# Mutating a minibinder against an Artemia C-type lectin domain

The target is a C-type lectin domain-containing protein from Artemia franciscana.

Target sequence: MKLSCAIMIICSIMLKSIHAKCPKGWSLHGGSCYIFETAAKDYRESRNRCKEVGGDLPVLRSIEEQNFVKEMAKQHDENTWIGLDSTESVRQFDLDFKWIDSTYPYFDYWAEGQPGPTERPKCVQICKHHGWKWTAFPCHSTSCFVCQKPEQ

Starting binder sequence: MTVEELKEVHEDKSLSQEEKQKIFNENPEVVEEFLEELKVTNPDEYMKIRMPGAYEKKLKEEQQ

Structure prediction before any mutation:
Amino acid sequence: MKLSCAIMIICSIMLKSIHAKCPKGWSLHGGSCYIFETAAKDYRESRNRCKEVGGDLPVLRSIEEQNFVKEMAKQHDENTWIGLDSTESVRQFDLDFKWIDSTYPYFDYWAEGQPGPTERPKCVQICKHHGWKWTAFPCHSTSCFVCQKPEQ
Amino acid sequence: MTVEELKEVHEDKSLSQEEKQKIFNENPEVVEEFLEELKVTNPDEYMKIRMPGAYEKKLKEEQQ
């Protein structure tokens, strides 16, 4: 009885670990795992940190994903990098914002007047002072951020 | 999917923005081709899609 109970408990724990969709401390949403990083970094350092934990900055493919990450940012009351920038497109004053996987955002979540005209690459935050909407900042600015990776 | 089919999706008012975004996400190479064509053929629509804040500022300046 005692050995049989311990075996069943261990198997149940191991089975739950095998089926865990996200690592401890990460939140599951829509087939992806998300974690909020409170140590503020610039855009490049934020990407590097997310890569160290197996992900990258978030690519937001639906309004539902956008709202989930926005609520994470609101809960921490911090501006939050997302994986959207114009660093690929600046050679000819081409103001071309792409997700970090080189796809284009289709739906508009830009704050009013954003992105504004610019001659330099910009990186995008969910911005507290612009209604938690997309706002373009210099990529060397510092901000909190979210890391996103596929569920396991 | 073809560029013409994607253009029809873009112009289809019966589709929600979320539905359009999903179709665009599923067809990244076609989207790139569509946007590169649009940049040449309709630069204002291109700017409106890619840089709406800059587009709106341009419109306000032209009114003055």
């Amino acid at each position: 009885m005692k050995l049989s109970c311990a075996i069943m408990i261990i198997c149940s724990i191991m089975l739950k670990s095998i089926h865990a969709k996200c690592p401890k401390g990460w939140s599951l949403h829509g087939g992806s795992c998300y974690i909020f990083e409170t140590a503020a970094k610039d855009y490049r350092e934020s990407r590097n940190r997310c890569k160290e934990v197996g992900g990258d900055l978030p690519v937001l493919r639906s309004i539902e994903e956008q709202n989930f990450v926005k609520e994470m940012a609101k809960q921490h009351d911090e501006n939050t990098w997302i994986g959207l920038d114009s660093t690929e497109s600046v050679r000819q004053f081409d103001l071309d914002f792409k997700w970090i996987d080189s796809t284009y955002p289709y739906f508009d979540y830009w704050a009013e007047g954003q992105p504004g005209p610019t001659e330099r690459p910009k990186c995008v935050q969910i911005c507290k002072h612009h209604g938690w909407k997309w706002t373009a900042f210099p990529c060397h600015s510092t901000s909190c951020f979210v890391c996103q990776k596929p569920e396991q | 999917m073809t560029v013409e089919e994607l253009k029809e999706v873009h112009e289809d008012k019966s589709l929600s923005q979320e539905e359009k975004q999903k179709i665009f996400n599923e067809n990244p190479e076609v989207v790139e081709e569509f946007l590169e064509e649009l940049k040449v053929t309709n630069p204002d629509e291109y700017m409106k899609i890619r840089m709406p804040g800059a587009y709106e500022k341009k419109l306000k300046e032209e009114q003055q």

Every structure here, and every gain, loss or lack of change, is a computed estimate rather than a measurement.

Trial 1. The binder mutations L35F and K39R, both in helix 3, together rank higher than the starting design. F35 rests against target Y104 as the leucine did, now offering it an aromatic ring. Position 39 loses its salt bridge to target D94 in this model and sits near the like-charged target R91, while binder E18 picks up target I63. Better packing at Y104 could explain the gain, but neither mutation is tested alone. The double mutant becomes the working design.

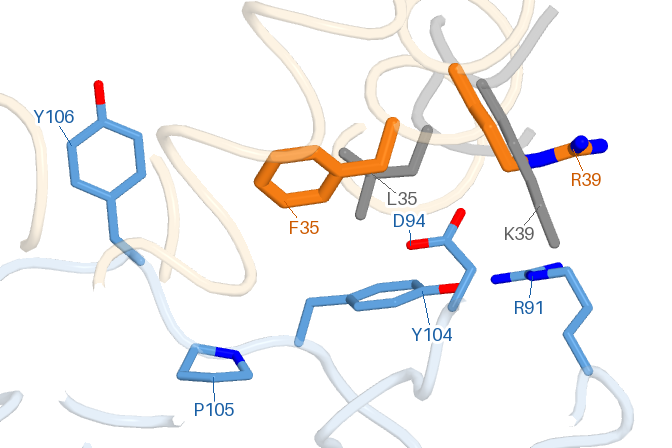
L35F and K39R near target R91, D94 and Y104, with old side chains in gray, new ones in orange and target residues in blue. Here and below, any dashes link polar atoms that lie close in one sampled model; the text counts only contacts that most of the models share.

Trial 2. R39E leaves the ranking about where it was. Reversing the charge turns the repulsion from target R91 into a salt bridge, but brings the glutamate close to the acidic target D96. Binder M47 and M51 also gain contact with target D94, and M51 leaves target L95. On this patch of mixed charge, the gains and losses may cancel. R39 stays.

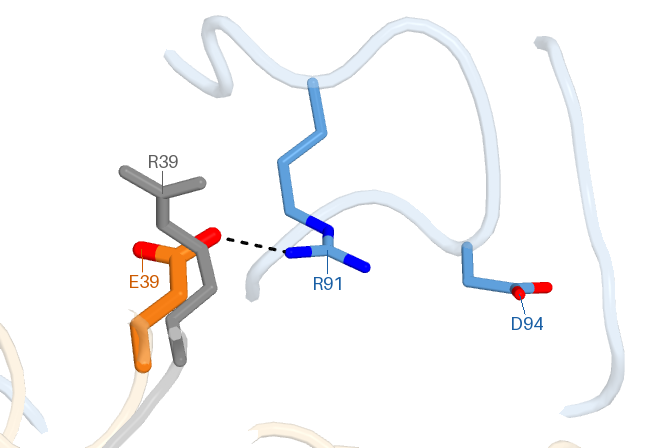
R39E beside target R91 and D94.

Trial 3. The calculation is essentially indifferent to E32Y, in helix 3. Glutamate and tyrosine both lie against target Y104, so the ring finds no new partner, and binder M51 again slips off target L95. An extra aromatic group here seems to add little, and E32 is kept.

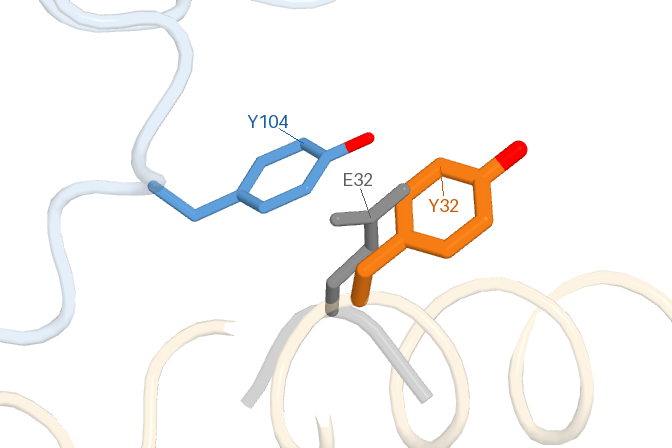
E32Y next to target Y104.

Trial 4. E56R, in helix 5, is predicted to destabilize the complex. The glutamate only grazes target G113, yet the arginine variant cannot be placed on the target with confidence. So slight a contact does not explain the loss, and the working design is unchanged.

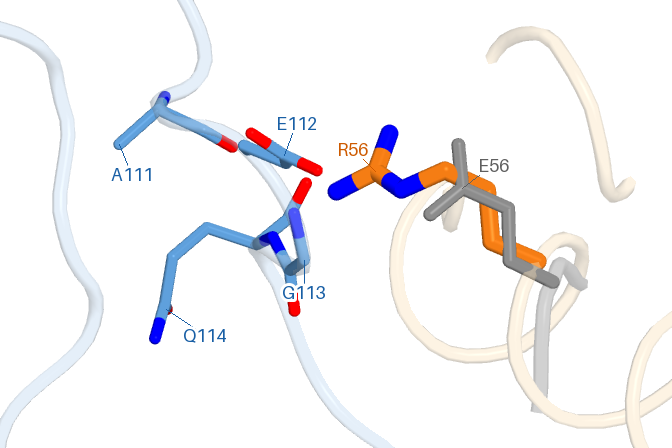
E56R near target A111 to Q114, with the variant laid onto the earlier design's pose.

Trial 5. Combining N25T in helix 2 with R50Y in helix 4 ranks far lower. N25 lies against target R61 and hydrogen-bonds to its backbone. R50 forms a salt bridge with target D96, bonds to the backbone of target F97 and leans on target Y104. The variant has no reliable binding mode. Threonine may be too short to replace the asparagine, and tyrosine has no charge to offer D96, but the two effects cannot be separated. Both are dropped.

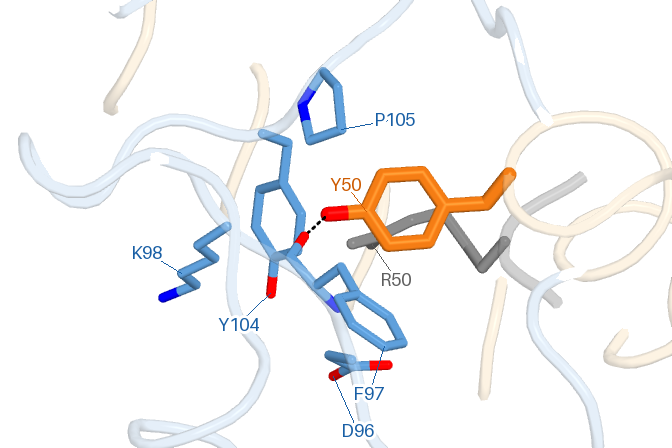
R50Y among target D96, F97, K98, Y104 and P105.

Trial 6. F24W, in helix 2, is predicted to strengthen binding greatly. The phenylalanine touches target Y106. Tryptophan keeps that contact, extends over target P105 and hydrogen-bonds to the backbone of target Y104. Its larger ring and indole NH probably suit a surface that offers both nonpolar packing and a backbone carbonyl. Nearby, binder Q17 replaces H10 in bonding to Y106, binder Q21 meets target S62, and binder E18 leaves target I63. W24 joins the working design.

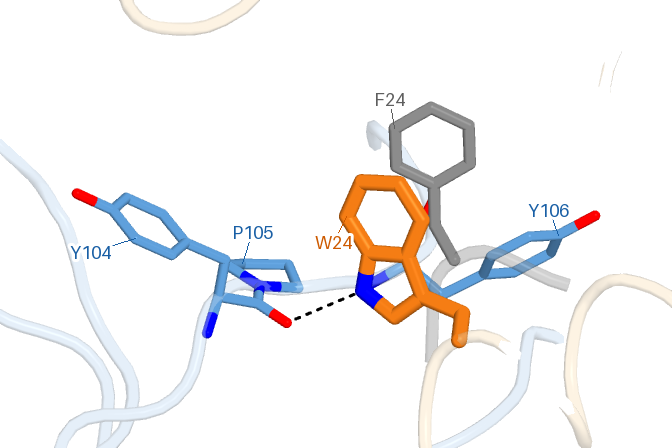
F24W against target Y104, P105 and Y106.

Trial 7. The calculation strongly disfavors Q21W, one turn back along the same helix. The glutamine fits against target S62 and Y106, whereas the tryptophan variant finds no dependable placement. A bulky, rigid ring may not suit a space occupied by a slender polar side chain. Q21 is retained.

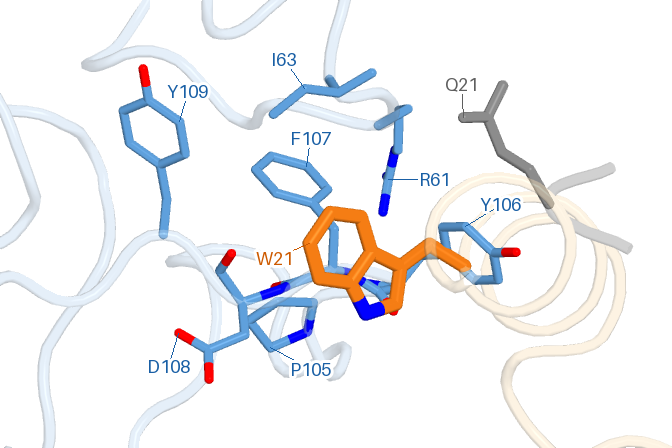
Q21W near target R61, I63 and Y106 to D108, with the variant laid onto the earlier design's pose.

Trial 8. With W24V, the design ranks much worse. Valine has neither the reach to cover target P105 and Y106 nor a side-chain donor for the backbone of target Y104, and the modelled complex becomes uncertain. Together with trial 6, this suggests that hydrophobicity alone is not enough at position 24. The tryptophan stays.

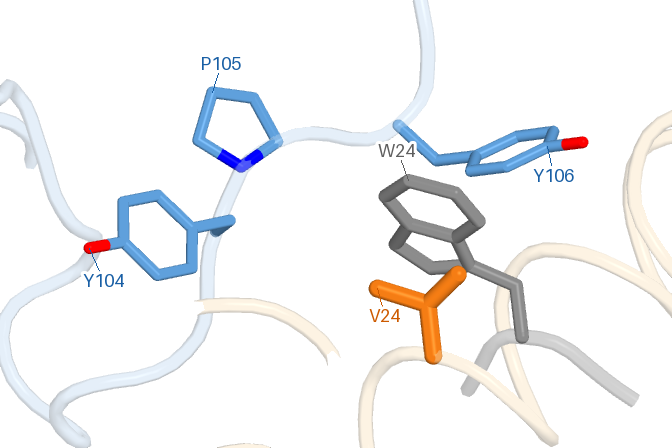
W24V beside target Y104, P105 and Y106.

Trial 9. K20R and Q21W, made together in helix 2, are predicted to weaken binding sharply. K20 lies along target Y106, but R20 holds no consistent contact. W21 trades target S62 and Y106 for target I63, F107 and D108. Binder E36 gains a hydrogen bond to target Y104, while W24 loses both its backbone bond to Y104 and its contact with target P105, and binder Q17 releases Y106. The new ring may find room only at the expense of W24. Since Q21W fares badly alone, the effect of K20R is unclear. Neither is kept.

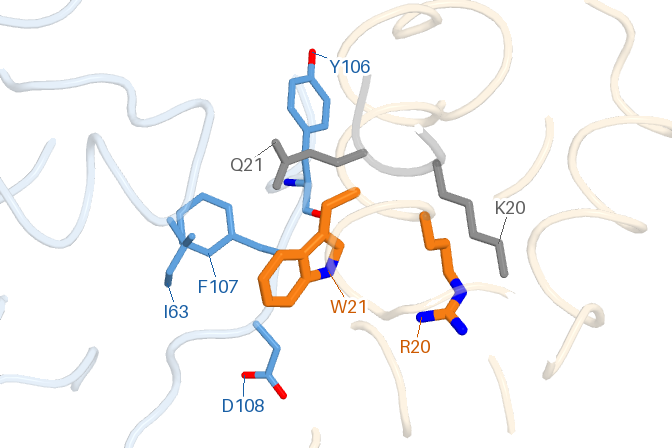
K20R and Q21W near target I63, Y106, F107 and D108, with the old binder laid onto the new pose.

Trial 10. E56M ranks far below the working design. Again the only contact at stake is a glancing one with target G113, and again the variant's position is uncertain. The contacts explain neither this result nor that of E56R. The glutamate might support the binder's own helix or charge balance, and it remains in place.

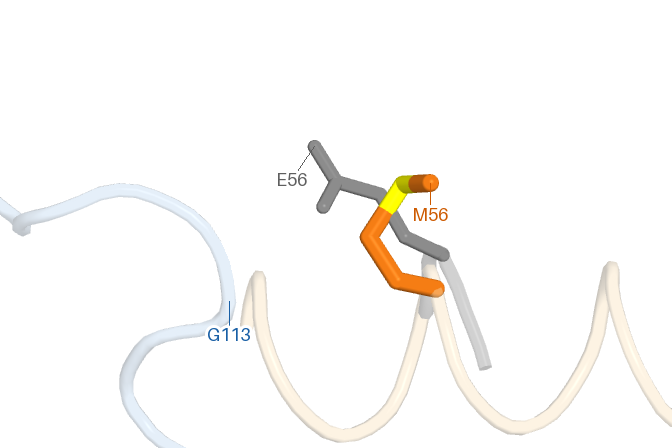
E56M near target G113, with the variant laid onto the earlier design's pose.

Trial 11. N25S is predicted to destabilize the complex considerably. The asparagine's contact with target R61, including the backbone hydrogen bond, disappears, and the serine touches target Y106 instead. Binder Q17 and W24 also lose their hydrogen bonds to target Y106 and Y104, respectively. Serine is polar but probably too short to reach R61, so N25 may help hold all of helix 2 in position. It is retained.

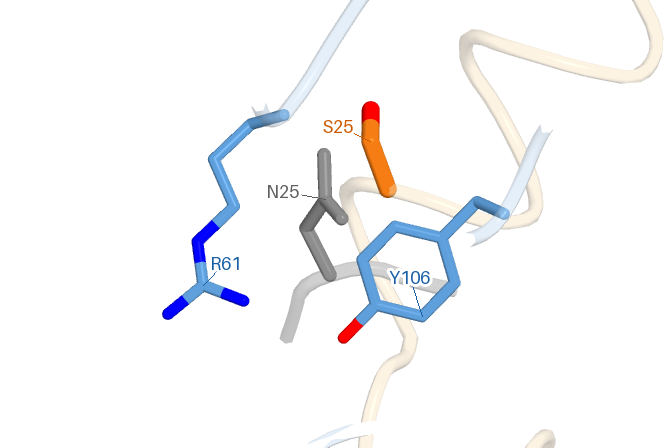
N25S with target R61 and Y106.

Trial 12. V31A, in helix 3, is heavily disfavored by the calculation. The valine nestles against target Y104, and with alanine in its place the binder has no well-defined position on the target. Removing the branched side chain likely leaves a gap beside the tyrosine ring. V31 stays.

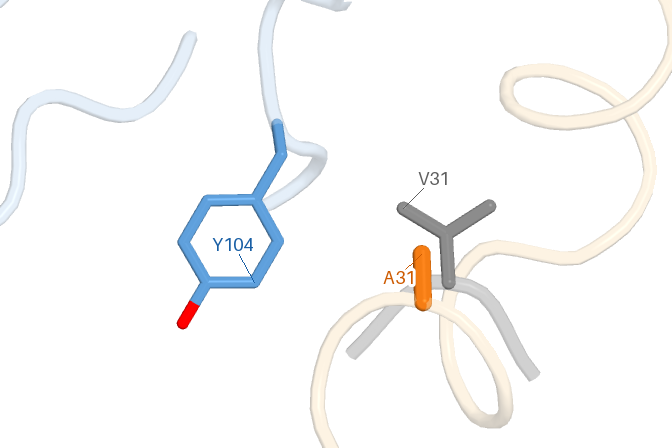
V31A next to target Y104.

Trial 13. R39E, now made in a design carrying W24, ranks far worse. The arginine lies against target R91 despite their shared charge, as guanidinium groups can, and the glutamate variant yields no trustworthy complex. The same mutation is neutral in trial 2, and the contacts do not show why the results differ. A mutation's effect can evidently depend on the rest of the design. R39 is kept.

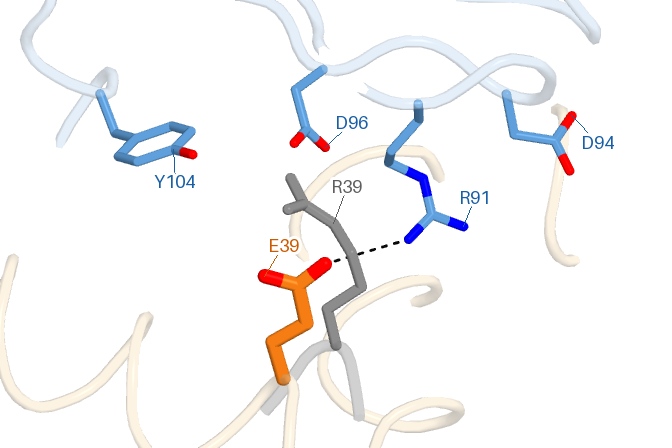
R39E among target R91, D94, D96 and Y104.

Trial 14. Q21E is predicted to stabilize the complex. Glutamate has nearly the shape of glutamine, keeps the contacts with target S62 and Y106, and adds a hydrogen bond to the backbone of target I63. Binder H10 also takes back the bond to Y106 from Q17. A carboxylate is a good acceptor for a backbone NH, so the gain plausibly comes from adding a bond without the bulk of tryptophan. E21 enters the working design.

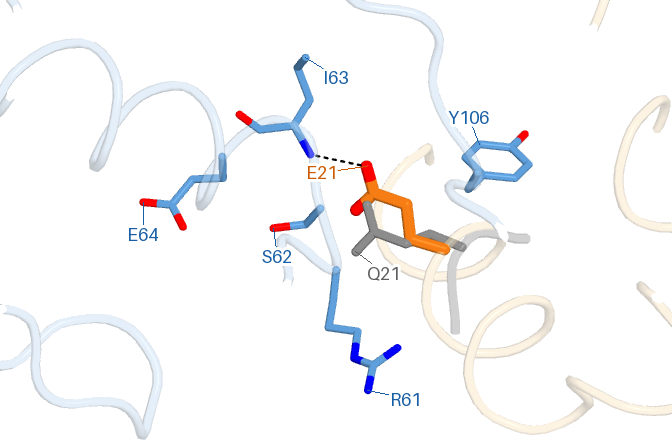
Q21E near target R61 to E64 and Y106.

Trial 15. P52L, at the start of helix 5, ranks much lower. The proline sits against target W110 and P115, and the leucine variant cannot be positioned reliably. Proline's compact ring suits an aromatic partner, and its rigidity may also prepare binder G53 and A54 for their backbone bonds to target Q114 and P115. Leucine would do neither job in the same way, and P52 stays.

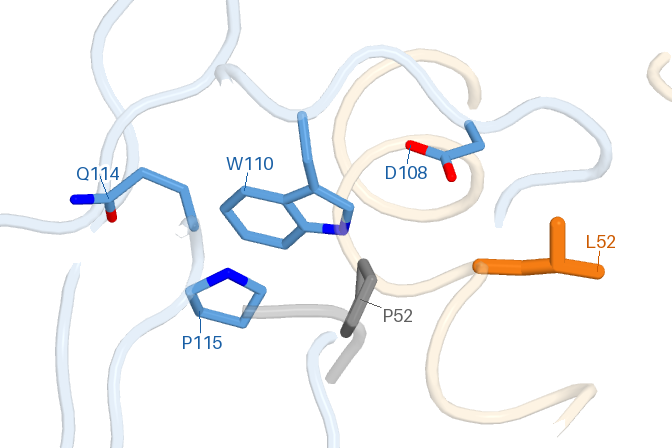
P52L near target W110, Q114 and P115, with the variant laid onto the earlier design's pose.

Trial 16. Y46G, in helix 4, makes no appreciable difference to the ranking. The tyrosine touches target D94 and hydrogen-bonds to it and to target D96, while glycine has no lasting contact. Binder R50 also lets go of target F97 and Y104. In exchange, binder E32 forms a salt bridge with target K98 and binder R39 bonds to the D94 backbone, although binder E18 approaches the like-charged target E64. The new polar contacts may offset those lost. The working design keeps Y46.

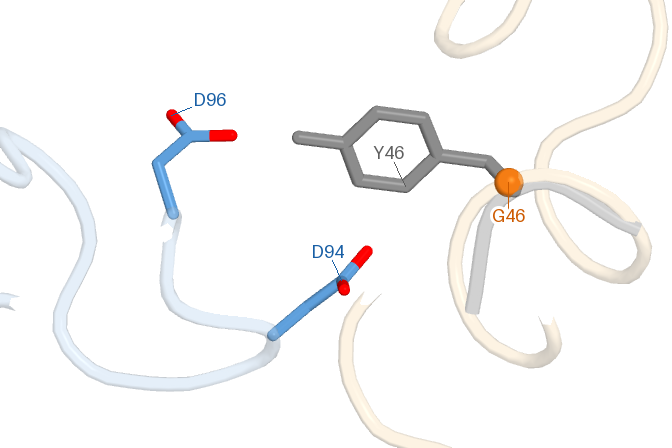
Y46G beside target D94 and D96.

Trial 17. R50L in helix 4, paired with A54E in helix 5, is predicted to weaken binding severely. Leucine cannot reproduce the arginine's salt bridge to target D96 or its bond to the backbone of target F97. A54 bonds backbone to backbone with target P115 and touches target P117, where a long, charged side chain may fit poorly. The resulting complex is too uncertain to interpret, and either mutation could be responsible. Both are discarded.

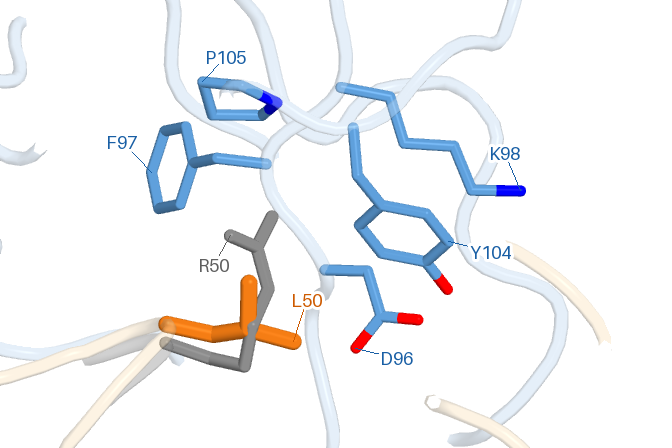
R50L among target D96, F97, K98, Y104 and P105.

The best design overall is the one from trial 14, carrying Q21E, F24W, L35F and K39R. It ranks far higher than the start, and its interface is predicted with confidence. In this model, binder R39 forms a salt bridge with target D94, and binder E36 forms one with target R91.

Final binder sequence: MTVEELKEVHEDKSLSQEEKEKIWNENPEVVEEFFEELRVTNPDEYMKIRMPGAYEKKLKEEQQ

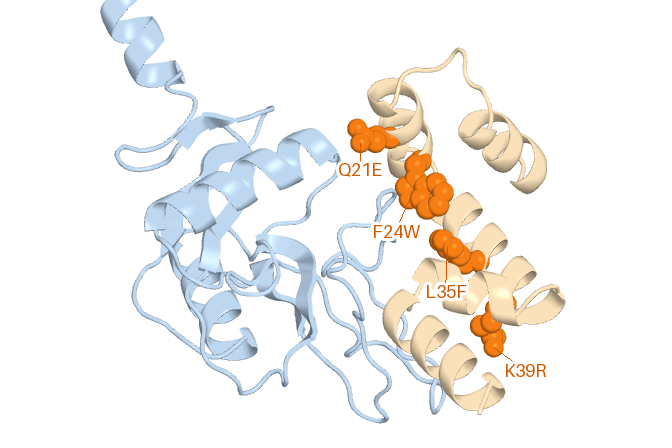
The whole final complex, with the target in pale blue, the binder in pale orange and side chains that differ from the start as orange spheres.

The predictions favor a binder that covers the target's Y104–P105–Y106 stretch and hydrogen-bonds to exposed backbone. At binder position 24 they prefer tryptophan, which does both. Around target Y104 they favor valine over alanine at binder position 31, and accept phenylalanine at 35, whose own contribution is unresolved. At the target's R61–I63 segment, they favor polar side chains of the right length: glutamate at binder position 21 and asparagine at 25. Against target W110 and P115, they prefer proline at binder position 52.

The calculations also support keeping binder R39 by target R91 and D94, and binder R50 opposite target D96, although R50 is only ever changed alongside another residue. Positions 32 and 46 appear more tolerant. The changes to avoid, by these predictions, are shrinking binder residues 24, 25 or 31, placing tryptophan at 21 or leucine at 52, and replacing E56, which seems to matter more than its faint contact suggests.